# Shaping a minibinder against an XRE-family regulator

The surface this binder covers is mostly helical, with exposed isoleucines, a phenylalanine and a tryptophan set among charged side chains and short loops. It belongs to a Lachnospira DNA-binding transcriptional regulator with an XRE-family helix-turn-helix domain.

The target sequence, possibly one domain of the protein: MNQQIGKRIKQLRTEKDLSREDLALKIGISTAQLYRIETKGANFSTETLIELCKYFNVDSNYILDGVITDYFIKNKIKDIINDWI

The starting design, a three-helix minibinder of 92 residues: SMTPAEKLQLFVAEIIASKDLTLLRSLRRNAKKLRIRTLNAIAKTIRKMQAGDGDYAELLARKEALQSFEKVVKAAIASLKAAIERVEKENQ

The two are predicted to dock like this:
């Protein structure tokens, strides 16, 4: 896995004001493992990828390749509103 | 933490910086839908205020926050239109 993947994961996390500890707990990995993923581009399992996609409501194309789609835009707006509207 | 308006403004800026017409058009289309949803939420809040359905001070604050947000969404739509026009001109 490359460092660009880790950067996108870190960006998603910080936009939600989550600590590494909080995200690691939610996706079922250790804090140390999440640190290595975000900062060193460490590999992670398909299961971890699925949990990231579920939690952040993004598709794998965004996490893996940085591809922004209409689906990503719709879900970003939904996340911004977060039931407020 | 950031407000919904601040989050939207940052995202709009990110998409404008992309200069990607497909993304710009997609965000503008979805922002127009968001504006309609916001206007509907304002109307619902006003109906509750008129009917005495809930705490009036809380409903008034919600109405004013939604009205402020609607203005931000409207400005975002205009900024995206301008960005689309600039990119189209650059691509001719």
């Amino acid at each position: 896995m490359n460092q660009q993947i880790g950067k996108r994961i870190k960006q998603l996390r910080t936009e939600k004001d989550l600590s590494r500890e909080d995200l690691a707990l939610k996706i079922g990995i250790s804090t140390a493992q999440l640190y290595r993923i975000e900062t060193k581009g460490a590999n992670f399992s398909t299961e971890t990828l699925i949990e990231l996609c579920k939690y952040f409501n993004v598709d794998s194309n965004y996490i893996l390749d940085g591809v922004i789609t209409d689906y990503f835009i719709k879900n970003k707006i939904k996340d911004i509103i977060n039931d407020w509207i | 933490s950031m407000t919904p308006a601040e989050k939207l403004q940052l995202f709009v800026a990110e998409i404008i910086a992309s200069k990607d017409l497909t993304l710009l058009r997609s965000l503008r289309r979805n922002a127009k839908k968001l504006r309609i949803r916001t206007l509907n939420a304002i109307a619902k809040t006003i109906r509750k205020m008129q009917a005495g359905d809930g705490d009036y001070a809380e409903l008034l604050a919600r109405k004013e926050a939604l009205q402020s947000f609607e203005k931000v969404v409207k400005a975002a739509i205009a900024s995206l239109k301008a960005a689309i026009e600039r990119v189209e001109k650059e691509n001719q």

All structures and binding effects here are computed, not measured. Each mutant is built from and compared with the working design, the best one so far.

## N30→P and F69→L

What do a proline in binder helix 2 and a leucine in helix 3 do? The pair is predicted to be strongly deleterious. Binder N30 normally hydrogen-bonds to target D70 and touches I73, while binder F69 rests on target W84 and I85. The mutant cannot be placed reliably, perhaps because proline disrupts the helix and removes that bond.

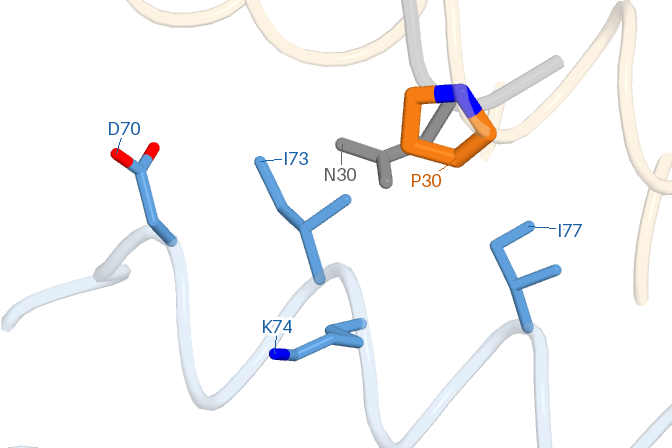
N30→P near target D70, I73, K74 and I77, with the old side chain gray, the new one orange and target residues blue. The close-ups each come from a single predicted structure, whose polar contacts are dashed; the description keeps to bonds found in a majority of the models.

## S1→E and S26→G

How does replacing serines at the binder's N-terminus and in helix 2 turn out? It is computed to be unfavorable. Glycine gives up the hydrogen bond from binder S26 to target D70 and may loosen the helix. Binder position 1 loses only a glancing contact with target D17.

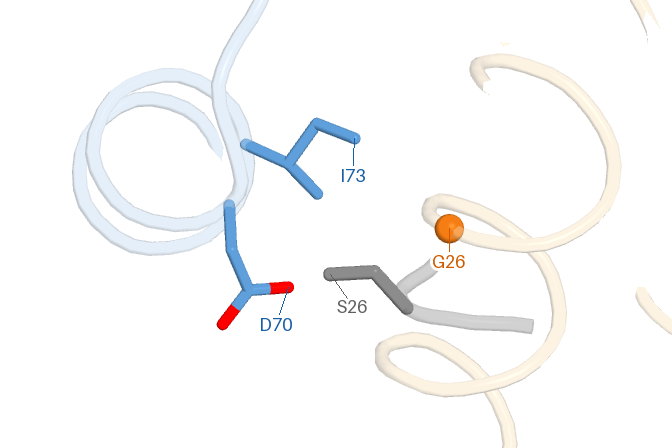
S26→G beside target D70 and I73.

## I15→W and T38→M

What about larger side chains in binder helices 1 and 2? They are expected to reduce affinity sharply. Binder I15 and T38 originally meet target I68 and I85, respectively, and the mutant yields no dependable complex. Crowding at either site is a plausible cause.

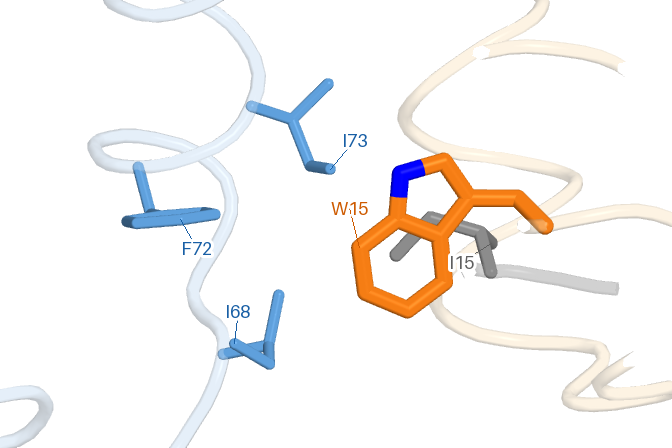
I15→W with target I68, F72 and I73.

## S1→D and F69→L

How does F69→L fare alongside an N-terminal aspartate? This mutant is predicted to impair binding. The leucine keeps target W84 but trades I85 for I81, and binder N30, L34 and L66 lose packing, although P4 gains some. Since binder S1 only grazes the target, the missing ring is the likelier cause.

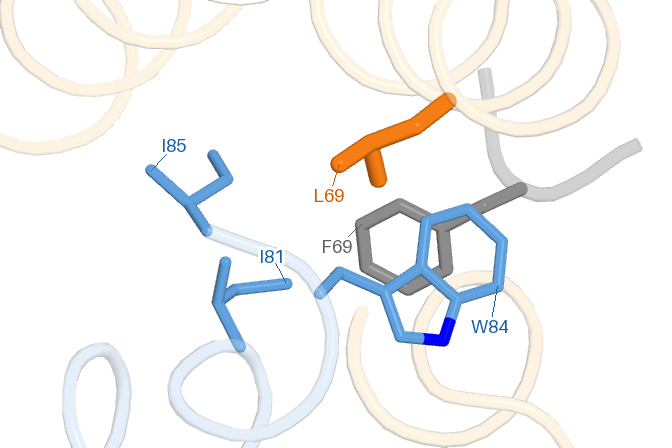
F69→L among target I81, W84 and I85.

## F11→R and L23→E

What follows from adding charges to binder helices 1 and 2? The result is computed to be highly unfavorable. In the working design, F11 covers target F72, I73 and K76, and binder L23 covers target I68 and I73. No trustworthy arrangement emerges for the mutant, consistent with the cost of burying charges on a largely nonpolar patch.

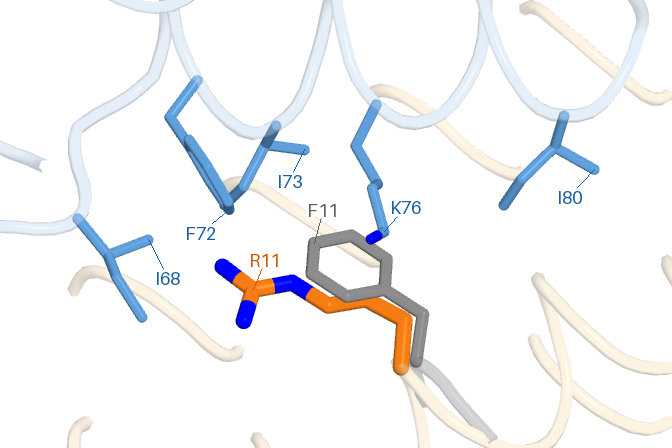
F11→R laid onto the working design's pose, with target I68, F72, I73, K76 and I80.

## A31→V and A65→I

Does it matter if alanines in binder helices 2 and 3 become branched residues? The change is predicted to be neutral. Binder V31 skims target I77, as the alanine does. Binder I65 now packs against target W84, and binder K7 gains a salt bridge to target D83, but these additions bring no evident advantage.

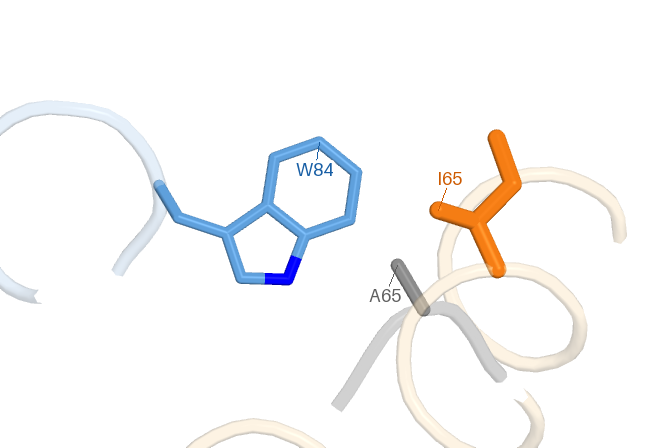
A65→I next to target W84.

## F11→L and L27→K

Where do a leucine in helix 1 and a lysine in helix 2 take the binder? They are predicted to impair binding severely. Binder F11 and L27 both start out against target I73, and the mutant has no convincing docked position. A smaller side chain and a buried charge could each undermine this cluster.

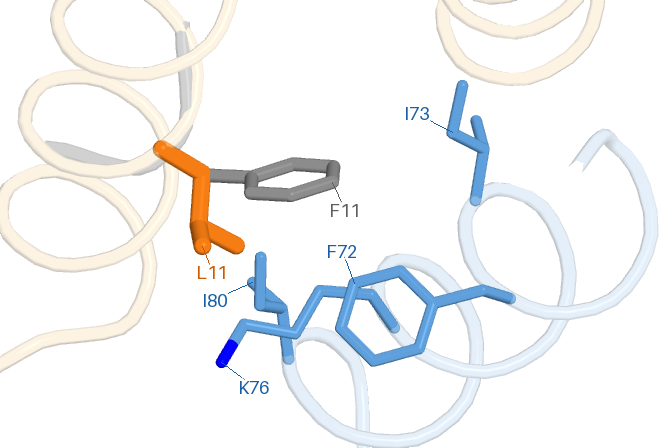
F11→L laid onto the working design's pose, with target F72, I73, K76 and I80.

## R62→K and L66→I

How does binder helix 3 respond to these two mutations? Affinity is expected to stay about the same. Lysine drops the arginine's hydrogen bond to the target W84 backbone, and isoleucine keeps W84 but loses I85. Binder R37 may compensate by reaching target I81 and bonding to the I85 backbone.

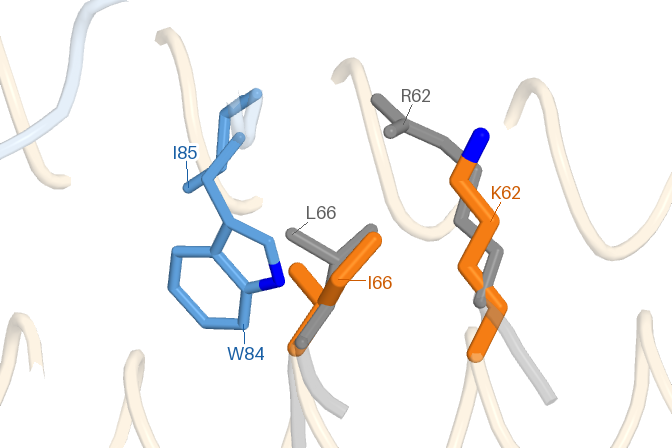
L66→I and R62→K beside target W84 and I85.

## E14→K and L66→V

What of a charge reversal in binder helix 1 with a valine in helix 3? Together they are predicted to be neutral. Binder V66 holds target W84 but not I85. Possibly offsetting this, binder K14 lies more fully against target I68 than the glutamate does, and binder K7 pairs with target D83.

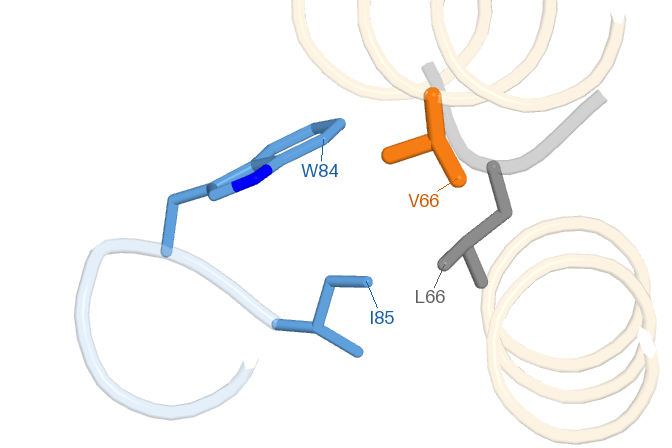
L66→V with target W84 and I85.

## S1→M and L66→A

What if binder position 66 becomes alanine and the N-terminus methionine? That is expected to reduce affinity. Binder A66 scarcely reaches target W84, binder R62 loses its hydrogen bond, and binder F69 leaves target I85. New contacts, including binder M1 on target D17, do not make up for it. Position 66 seems to need at least a valine's bulk.

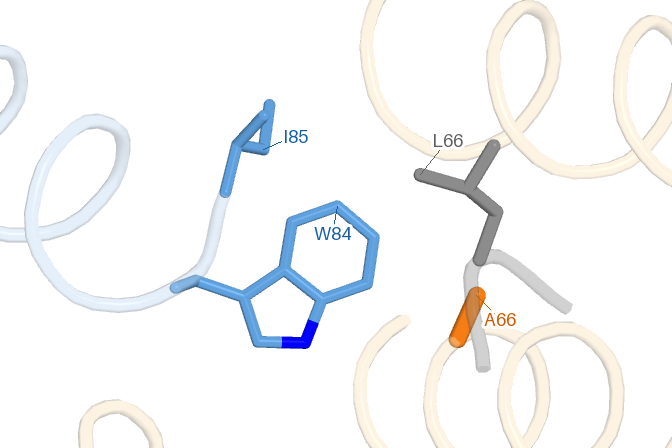
L66→A near target W84 and I85.

## E14→Q and R29→Q

What happens when glutamines replace charges in binder helices 1 and 2? Predicted binding is essentially unchanged. Binder position 14 stays at the edge of target I68, while position 29 loses its salt bridge to target D70. That bridge appears dispensable, as ion pairs exposed to water often are.

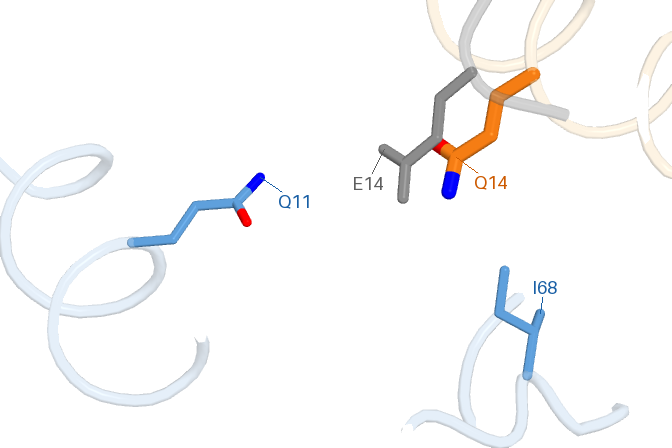
E14→Q near target Q11 and I68.

## L23→M and A65→R

How do a methionine in binder helix 2 and an arginine in helix 3 fare? They are predicted to be deleterious. Binder M23 retains target I68 but loses I73, and binder L34 leaves target I77. Binder R65 gains packing against target W84, apparently too little to offset these losses.

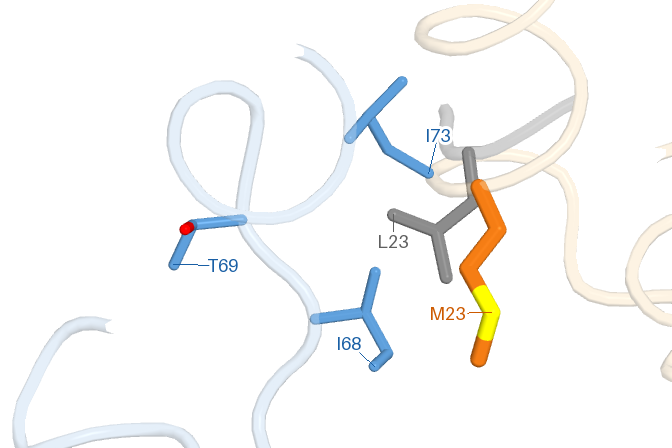
L23→M with target I68, T69 and I73.

## F11→E and R29→Y

What do a glutamate in binder helix 1 and a tyrosine in helix 2 bring? The combination is computed to be unfavorable. Binder E11 keeps target K76 but abandons F72 and I73, and binder Y29 loses the link to target D70. Because the R29→Q mutant tolerates losing that link, suspicion falls on the missing phenylalanine.

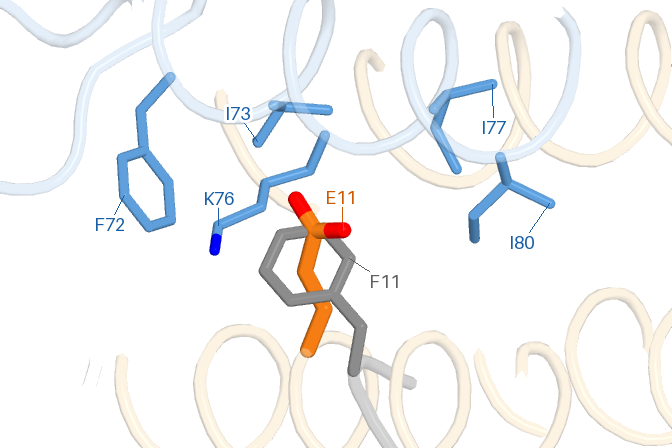
F11→E among target F72, I73, K76, I77 and I80.

## L23→A and N30→H

What comes of shrinking one residue in binder helix 2 and enlarging another? This is predicted to improve binding, and both mutations enter the working design. Binder H30 preserves the hydrogen bond to target D70 and extends its packing from I73 to include D70, K74 and I77. Binder A23 keeps only target I68. The ring's broader coverage may explain the gain, though neither mutation is tested alone.

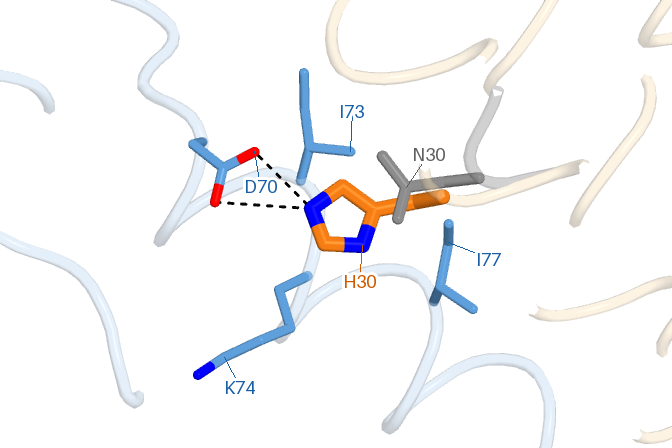
N30→H with target D70, I73, K74 and I77.

## D20→Q and A31→L

What about a glutamine in the loop before binder helix 2 and a leucine within that helix? They are expected to enhance affinity, and both are carried forward. Where binder D20 merely brushes target I68, Q20 rests against it and hydrogen-bonds to the backbone of G66 and I68. Binder L31 stays marginal to target I77, so glutamine's longer reach and ability to donate hydrogen bonds are the likelier explanation.

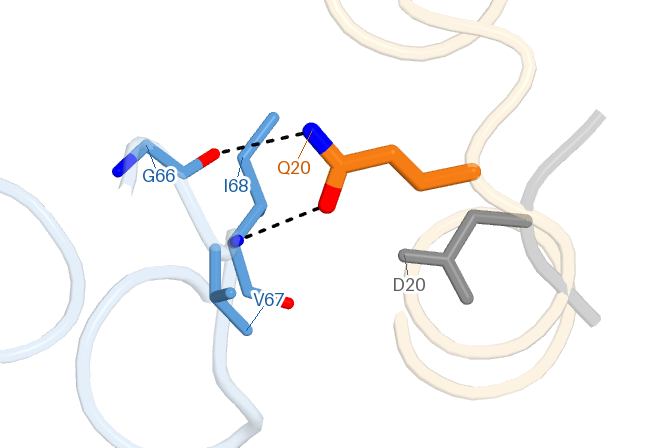
D20→Q beside target G66, V67 and I68.

## I15→T and S26→Y

Which way do a threonine in helix 1 and a tyrosine in helix 2 move the binder? They are predicted to be beneficial and join the working design. Binder Y26 lies against target D70 in place of serine's hydrogen bond, while binder T15 largely withdraws from target I68. Binder F11, L27 and H30 also lose some packing, so the contacts do not readily explain the gain.

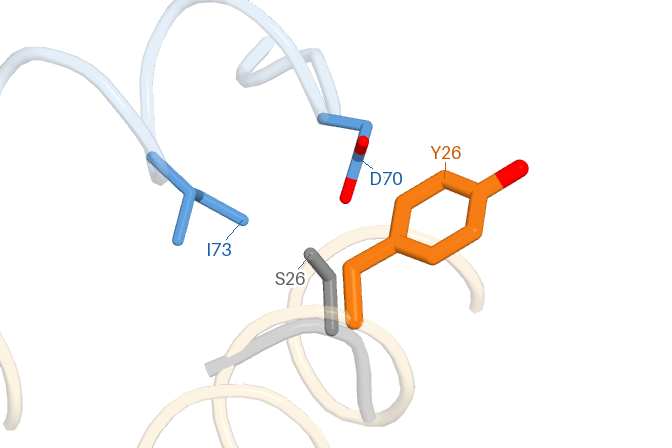
S26→Y near target D70 and I73.

## A65→R and F69→L

How do these mutations in binder helix 3 behave together? They are computed to be unfavorable. Binder L69 keeps target I81 and W84 but loses I85, and binder R65 only skims target W84. Binder T38, R62 and L66 lose contacts with the target's C-terminus, while helix 1 gains some. Again the phenylalanine ring appears to help seat this region.

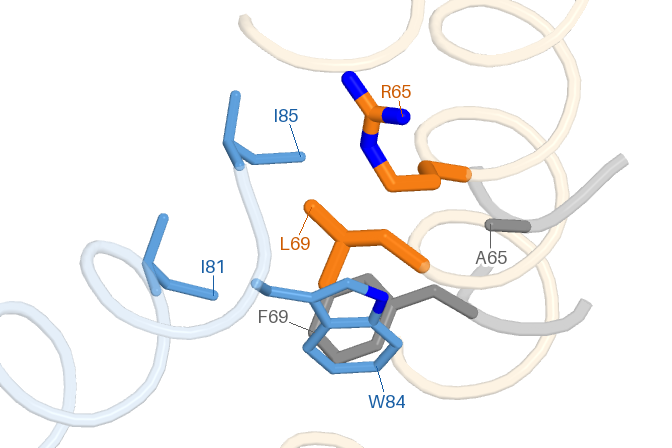
F69→L and A65→R with target I81, W84 and I85.

## A23→I and L31→F

What does more hydrophobic bulk in binder helix 2 do? It is expected to reduce affinity greatly. Binder position 23 shifts from target I68 to I73, and binder F31 now settles on target I77, but binder Q20 loses its hydrogen bonds to the target backbone. The added bulk may push the glutamine out of reach.

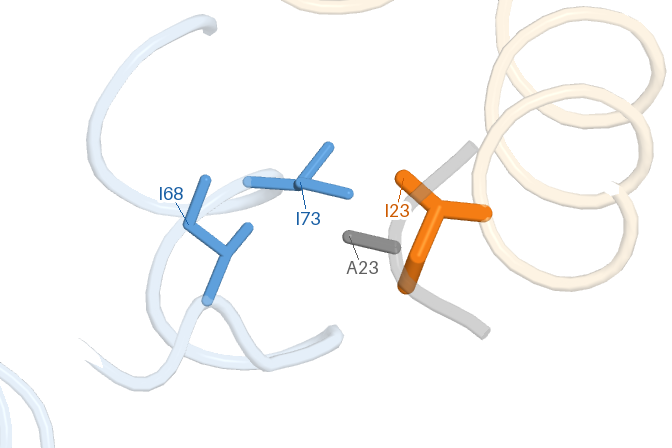
A23→I beside target I68 and I73.

## What the predictions favor

The best design carries I15→T, D20→Q, L23→A, S26→Y, N30→H and A31→L, and is computed to be far more favorable than the start, with a confidently modelled interface.

Its sequence: SMTPAEKLQLFVAETIASKQLTALRYLRRHLKKLRIRTLNAIAKTIRKMQAGDGDYAELLARKEALQSFEKVVKAAIASLKAAIERVEKENQ

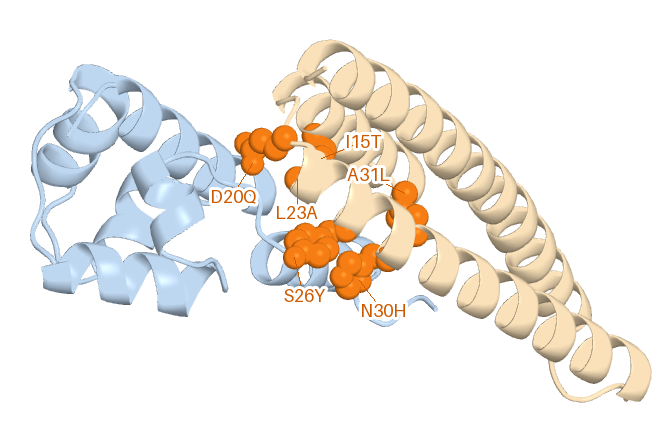
The final complex, with the target pale blue, the binder pale orange and side chains that differ from the start as orange spheres.

Because mutations come in pairs, preferences at single positions are inferences. The predictions favor two hydrophobic anchors: binder F11 and L27 around target I73, and binder F69 and L66 on target W84 and I85, supported by binder L34 and T38. Phenylalanine is preferred at binder positions 11 and 69, while 66 accepts leucine, isoleucine or valine.

Around target G66 to D70, they favor a binder glutamine at 20 to bond with the loop backbone, a small residue at 23, a tyrosine at 26, and a histidine at 30 that both bonds and packs. They disfavor charges at binder positions 11, 23 and 27, glycine or proline in helix 2, alanine at 66, and extra bulk at 15 and 38 or at 23 and 31 together. Added peripheral salt bridges bring no clear predicted benefit.